# Reading a nanobody interface on YlxQ

On the putative ribosomal protein YlxQ from Eubacteriales, the nanobody studied here covers a β-strand, the helices beside it and their adjoining loops. This surface offers backbone groups for hydrogen bonding and a mix of nonpolar and charged side chains. Every structure and outcome below is computed, and none has been tested experimentally.

Target sequence: MENRKKVQSMIGMAYKAGRVISGEDPVRFALKKNNIKLLIIAEDASENTKKRFINSAVYYHIPYFIYMTKEELSISLGQKIRSIAGITDEGFSDYLISLLNKY

Starting nanobody: DVQLVESGGGLVQPGGSLRLSCAASGFTSSIKAMGWFRQAPGKEREFIGAIILAFDSTFYAVSVKGRFTISRDNSKNTLYLQMNSLRPEDTAVYYCAAQTVVGGFFADFFDYWGQGTLVTVSS

Modelled complex:
């Protein structure tokens, strides 16, 4: 089973449903408003970007995963290349966590 | 499989210091992050701090930032927790934990756990 493709597909579904915020500034602002339920940080994001968003996730008590490349995420995000995506819906977030936490 | 063994717990006076160790053995190449949690009687496990091994960066809970420091040895199979300025509310069983996929620092996201070491801060 390709969990990676399942994750990619589910993020795409969340995106089409209007439940994904992407990009560093939009996600940073959404974190402050408690609108993010799950944070996905690209594997190939810079170390500085990873550290900054992990620190924010820890501060706001938000689950996160370092998962997928920017290119893989772009398939889910309407071909937009992003280092960071935030899931704003609890249902999508819970399902994604169940996929990611199993492995 | 991975085995984690904590040591270094004990009784210490308020304001004192203590250093905990966590030795990792087994299939340690699978480990991507390691961290410390604690559990006081009647409470849920609390995240203390973690290190992500790939970029050697440490992260801390607000409650311990500035007082506790995570480090590791040259072999990188031993994780340390240096605890300074200890307070009675730091009394807990301290657990070492490891992740094979880097995720949030919630207990459910850690794959391997040690048995725990008791730290008691009391006059």
């Amino acid at each position: 089973m390709e969990n990676r493709k399942k994750v990619q597909s589910m993020i795409g579904m969340a995106y089409k449903a209007g439940r994904v915020i992407s990009g560093e500034d939009p996600v940073r602002f959404a974190l402050k408003k408690n609108n993010i339920k799950l944070l996905i940080i690209a594997e190939d994001a810079s170390e500085n970007t990873k550290k900054r968003f992990i620190n924010s996730a820890v501060y706001y008590h938000i689950p996160y995963f370092i998962y997928m490349t920017k290119e893989e995420l772009s398939i889910s995000l309407g071909q937009k290349i992003r280092s960071i995506a935030g899931i704003t819906d609890e249902g999508f977030s819970d399902y994604l966590i169940s996929l990611l936490n199993k492995y | 499989d991975v085995q984690l063994v904590e040591s270094g717990g004990g009784l210490v006076q308020p304001g004192g210091s203590l250093r905990l160790s966590c030795a990792a053995s087994g299939f340690t190449s699978s480990i991507k992050a390691m961290g410390w949690f604690r559990q006081a009687p009647g409470k849920e496990r609390e995240f203390i701090g973690a290190i992500i091994l790939a970029f050697d960066s440490t992260f801390y809970a607000v409650s311990v930032k500035g007082r506790f420091t995570i480090s590791r040895d040259n072999s990188k199979n031993t994780l340390y927790l240096q605890m300074n300025s200890l307070r009675p509310e730091d009394t807990a069983v301290y657990y070492c934990a490891a992740q094979t996929v880097v995720g949030g620092f919630f207990a459910d996201f850690f794959d391997y756990w040690g048995q725990g070491t008791l730290v008691t801060v009391s006059s």

Residues are numbered sequentially along each chain, not by an antibody scheme. All mutations are in the binder, and each design is made from the template, the best design so far.

## F105V

Does the F105V design show enhanced predicted affinity over the starting template? No, it is diminished. In the binder's CDR3 loop, F105 rests against target I54, V58 and Y64. With valine, no reliable binding arrangement emerges, perhaps because the shorter side chain cannot span this hydrophobic patch.

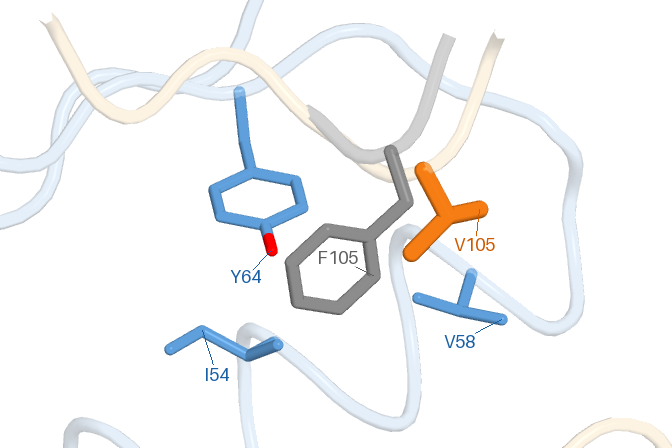
F105V is shown with the old side chain in gray, the new one in orange, and target I54, V58 and Y64 in blue. The close-ups each come from a single predicted structure, whose polar contacts are dashed; some don't hold up in repeat predictions, and the text doesn't count them.

## G103R

Is G103R expected to gain or lose affinity relative to the template? It loses affinity. Binder G103, in CDR3, makes a backbone hydrogen bond to target Y64, whereas the arginine design cannot be placed with confidence. A long, charged side chain may be hard to accommodate so close to the target strand.

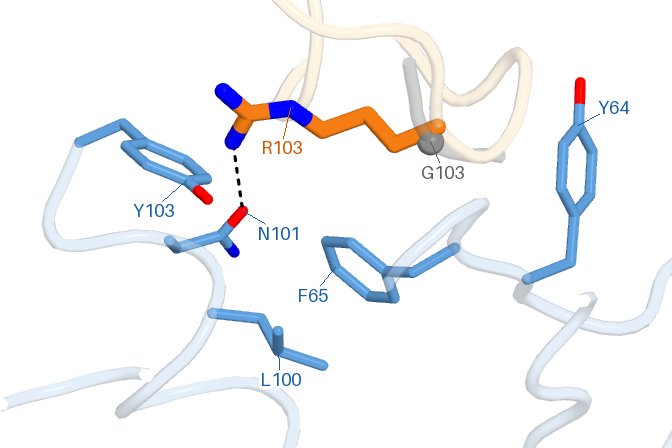
G103R is shown with target Y64, F65, L100, N101 and Y103.

## V102D

Which way does predicted affinity move with V102D? Sharply upward, and this design becomes the template. Both valine and aspartate at this CDR3 position touch target I66 and share a backbone-to-backbone hydrogen bond with it. Elsewhere, binder F105 loses contact with target Y64. These contacts do not explain the gain, though a small, negatively charged side chain may suit the surroundings better than a nonpolar one.

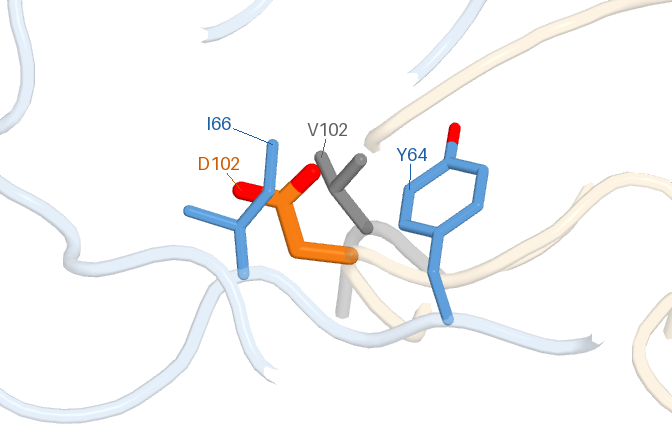
V102D is shown with target Y64 and I66.

## D102F

Does D102F enhance modelled affinity over the new template? No, it greatly diminishes it. Binder D102 pairs with the backbone of target I66, but the phenylalanine design has no dependable placement. Losing the charge, adding a bulky ring or both could be responsible.

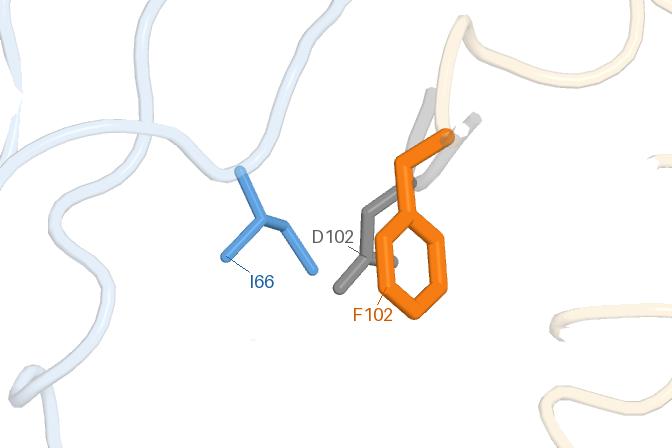
D102F is overlaid on the template's pose beside target I66.

## F59A, G104F, F105Y and D108S

Is affinity predicted to be gained or lost with F59A, G104F, F105Y and D108S? It is lost, by a wide margin. In the template, CDR2 residue F59 lies against target K51, I54 and N55. In CDR3, G104 pairs with the backbone of target Y64, F105 covers target I54 and V58, and D108 makes a backbone hydrogen bond to target N101.

No convincing complex is found for this design. Removing the ring at binder position 59 or crowding the strand at 104 could each be costly, but the four effects cannot be separated.

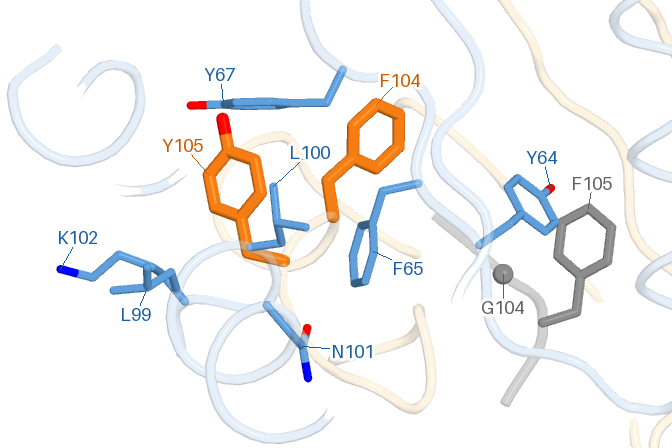
F105Y and G104F are overlaid on the template's pose, with target residues including Y64, F65 and N101.

## A33S, F55L, D102T and F106Y

In which direction do A33S, F55L, D102T and F106Y move computed affinity? Steeply downward. Binder position 33, in CDR1, has no persistent target contact either way, and L55 in CDR2 keeps the phenylalanine's contacts with target E47 and K50. Binder T102 still touches target I66 but loses the backbone hydrogen bond.

In CDR3, F106 nestles against target H61, I62 and P63. Tyrosine keeps the packing against the latter two and hydrogen bonds to the backbone of H61 and I62. Binder I52 and S57 also gain contacts with target I54 and K51, respectively. Added contacts thus need not improve a design, though no single mutation can be blamed here.

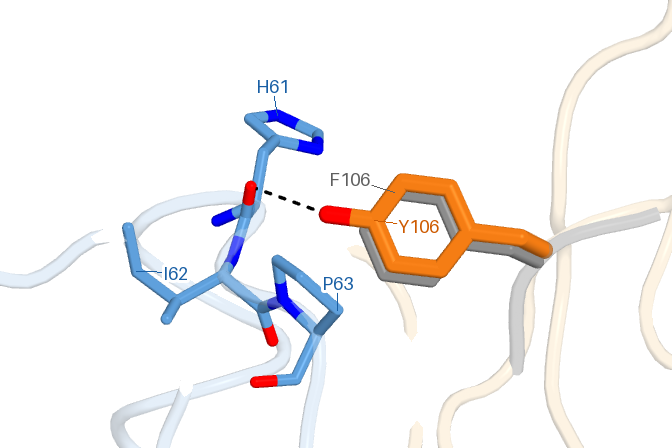
F106Y is shown with target H61, I62 and P63.

## F59Y, F106H, D108E and F109Y

Do F59Y, F106H, D108E and F109Y together enhance predicted affinity? No, it is much diminished, and the binder's placement becomes uncertain. The template's F59 meets the target helix around I54, F106 meets the target loop around I62, and CDR3 residue F109 sits among target P63, F65, I97 and N101. All three rings become more polar, while binder residue 108, bonded to target N101, grows longer. Poorer hydrophobic packing is a plausible shared cause.

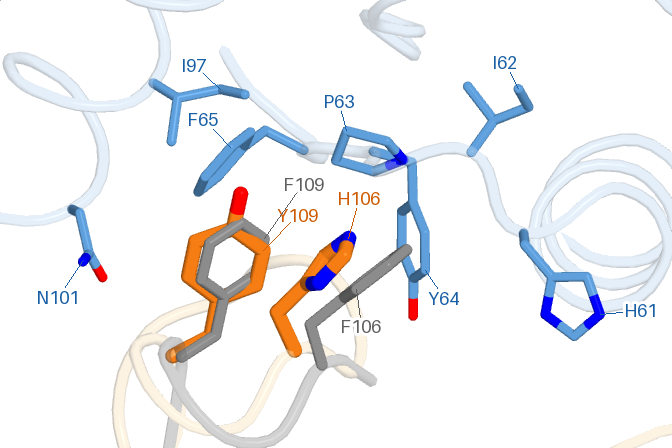
F109Y and F106H are shown with target residues including H61, P63, F65 and I97.

## G103L

Does G103L gain or lose modelled affinity against the template? It loses affinity. Here binder G103 only grazes target Y64 and F65. Leucine reaches target L100 and N101 and pairs with the backbone of Y64.

Its neighbours give up contacts, however. Binder G104 and D108 lose their hydrogen bonds to target Y64 and N101, respectively, and binder F109 leaves target P63. The loop seems to shift to make room for the leucine.

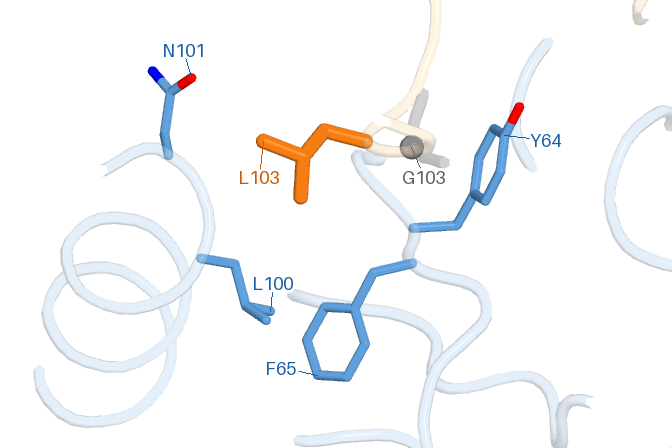
G103L is shown with target Y64, F65, L100 and N101.

## G103N, F105Y, F109Y and D111Y

Where does expected affinity go with G103N, F105Y, F109Y and D111Y? Far downward, with no trustworthy model of the complex. In the template's CDR3, G103 skims the target strand and D111 has no lasting contact, while F105 covers target I54 and V58 and F109 covers the patch around target F65. Hydroxyl groups may be unwelcome on these largely nonpolar surfaces, although the other two mutations could also contribute.

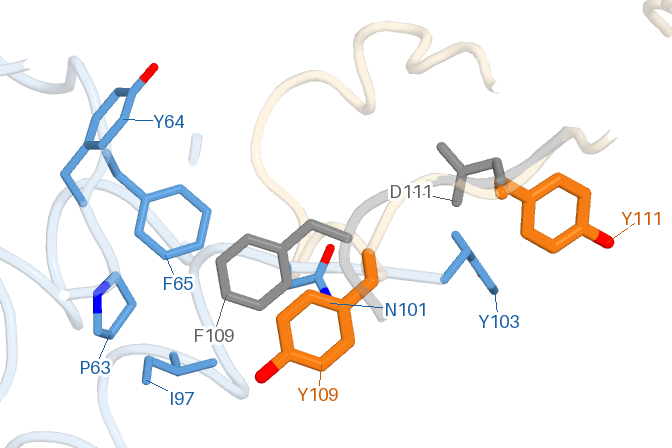
F109Y and D111Y are overlaid on the template's pose, with target residues including P63, F65, I97 and Y103.

## I52V, T100N, V101R and D108R

Does the design with I52V, T100N, V101R and D108R show enhanced predicted affinity? Yes, and it becomes the template. In CDR3, N100 touches target Y103, where threonine had no steady partner. Binder R101 keeps the valine's contacts with target F65 and N101 and adds a hydrogen bond to the latter. Arginine can do both because it has a hydrocarbon stem and a polar tip.

Binder R108 retains the backbone hydrogen bond to target N101 despite the reversed charge. In CDR2, V52 gives up the isoleucine's faint contact with target I54 and Y64, while S57 comes to rest on target K51. The new contacts near the target's C-terminus may help, but the gain belongs to the four mutations together.

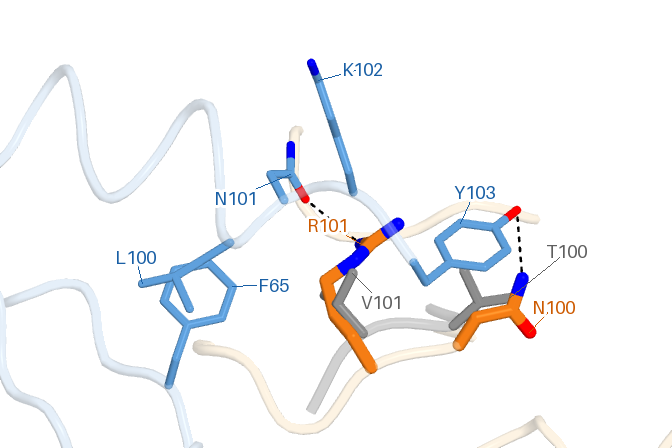
V101R and T100N are shown with target F65, L100, N101, K102 and Y103.

## F106W

Is F106W predicted to gain or lose affinity relative to this template? It loses a great deal. Tryptophan keeps the phenylalanine's contacts with target I62 and P63 but not H61, and binder R101 stops packing against target F65 and N101. The larger ring probably fits this target loop poorly and disturbs other parts of CDR3.

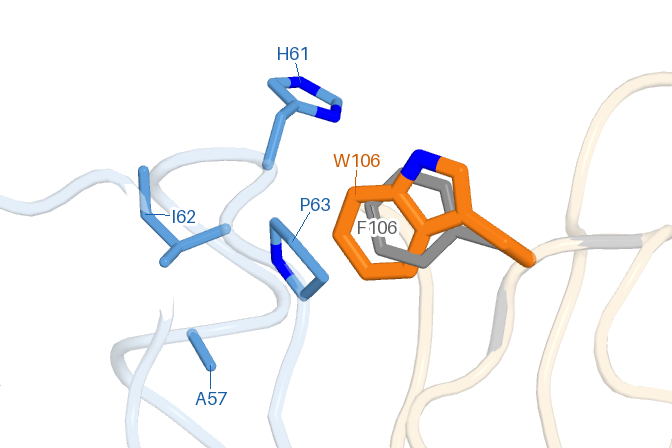
F106W is shown with target A57, H61, I62 and P63.

## F105V on the current template

Which way does F105V move computed affinity in this background? Strongly downward. Binder F105 spans target I54 and V58, whereas valine reaches only V58.

The surrounding interface also rearranges. Binder F47, F55 and S57 lose their packing against target V58, E47 and K51, respectively. Binder S57 gains a hydrogen bond to target N55, and binder F59 picks up target V58 and Y59, but these apparently cannot make up for the missing ring.

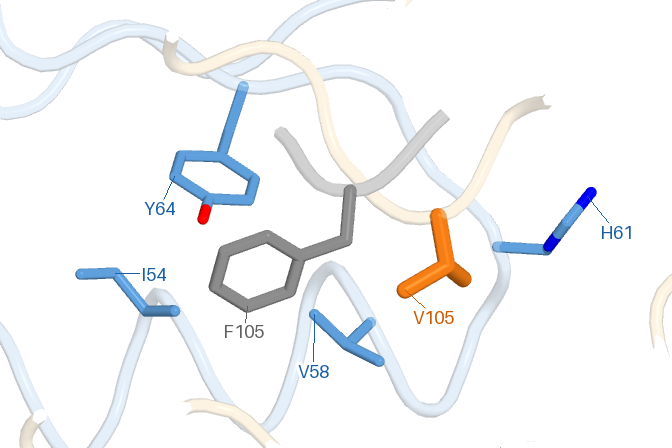
F105V is shown with target I54, V58, H61 and Y64.

## G103A

Does G103A enhance expected affinity over the template? Yes, and the mutation is carried forward. Alanine keeps the backbone hydrogen bond to target Y64 and adds contact with target F65, although binder R101 no longer lies against F65, nor binder S57 against target K51. Given the arginine and leucine results, this position seems to have room for a methyl group and little more.

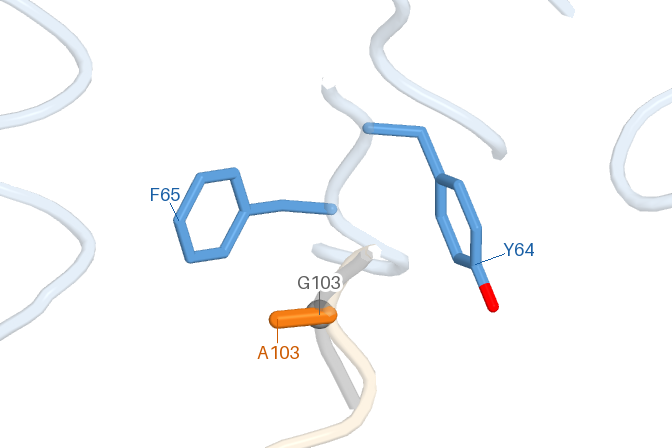
G103A is shown with target Y64 and F65.

## D102T

Does D102T bring a gain or a loss in predicted affinity? A loss. Threonine preserves both the packing and the backbone hydrogen bond with target I66, while binder S57 loses a hydrogen bond to target K51. The local contacts offer no explanation, but aspartate's advantage over valine, phenylalanine and threonine suggests that its charge matters.

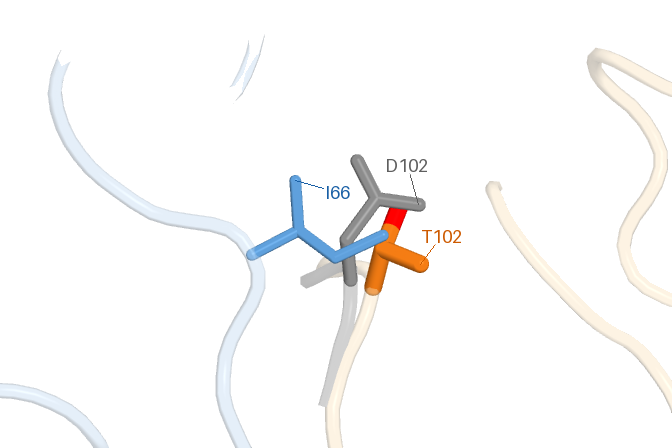
D102T is shown with target I66.

## N100H, D102N, R108G and F109P

In which direction does modelled affinity move with N100H, D102N, R108G and F109P? A long way down, and the binder finds no reliable position. In the template, N100 brushes target Y103, D102 and R108 make backbone hydrogen bonds to target I66 and N101, respectively, and F109 covers the patch around target F65 and I97. The mutations remove two charges and a phenyl ring, and glycine and proline may reshape the loop. Any of these changes could contribute.

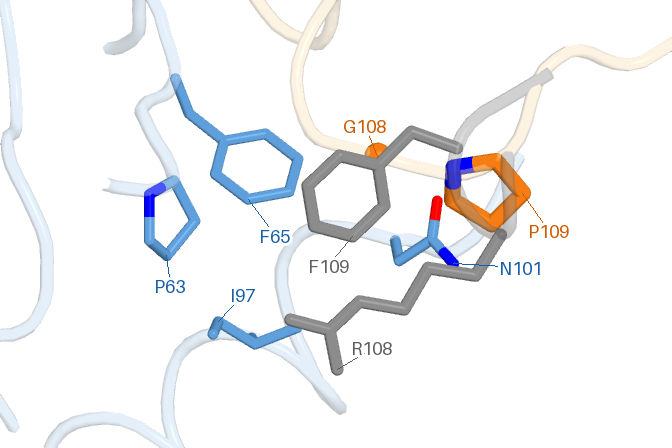
F109P and R108G are overlaid on the template's pose beside target P63, F65, I97 and N101.

## F105I

Does F105I show enhanced predicted affinity over the template? No, it is greatly diminished. Like valine, isoleucine touches target V58 but loses target I54. Being hydrophobic appears insufficient here, and the reach and flat shape of phenylalanine probably matter too.

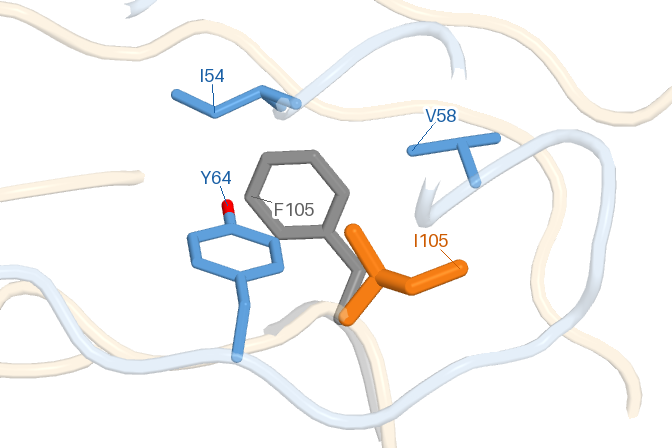
F105I is shown with target I54, V58 and Y64.

## What YlxQ wants from a binder

The best design overall carries I52V, T100N, V101R, V102D, G103A and D108R. It is predicted to bind far better than the starting nanobody, and its interface is modelled with confidence.

Final sequence: DVQLVESGGGLVQPGGSLRLSCAASGFTSSIKAMGWFRQAPGKEREFIGAIVLAFDSTFYAVSVKGRFTISRDNSKNTLYLQMNSLRPEDTAVYYCAAQNRDAGFFARFFDYWGQGTLVTVSS

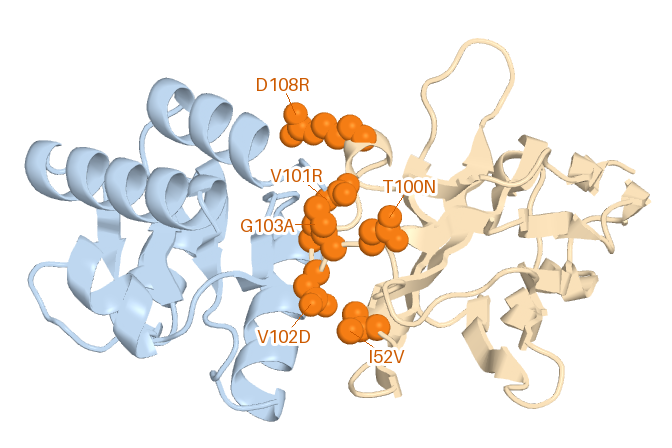
The whole final complex is shown with the target in pale blue, the binder in pale orange and the side chains that differ from the start as orange spheres.

The predictions favor a CDR3 whose backbone, at positions 102 to 104, hydrogen bonds to the target strand at Y64 and I66. Aspartate is the preferred residue among those tried at 102, and alanine at 103. Glycine remains at 104, though it is only ever changed in combination.

Around this pairing, the predictions favor phenylalanine at binder position 105, spanning target I54 and V58, and at 106, against target H61, I62 and P63. Binder F109 covers the patch around target F65 and I97, and binder F55 and F59 lie along the target helix from E47 to N55. These three rings look worth keeping, although no design tests them singly. Near the target's C-terminus, the polar binder residues N100, R101 and R108 are favored as a group, introduced along with V52.

The predictions argue against valine, threonine or phenylalanine at binder position 102, large side chains at 103, branched aliphatic ones at 105 and tryptophan at 106. Combinations that make the interface rings more polar also fare poorly. Overall, they favor additions that leave the backbone pairing and the main aromatic contacts in place.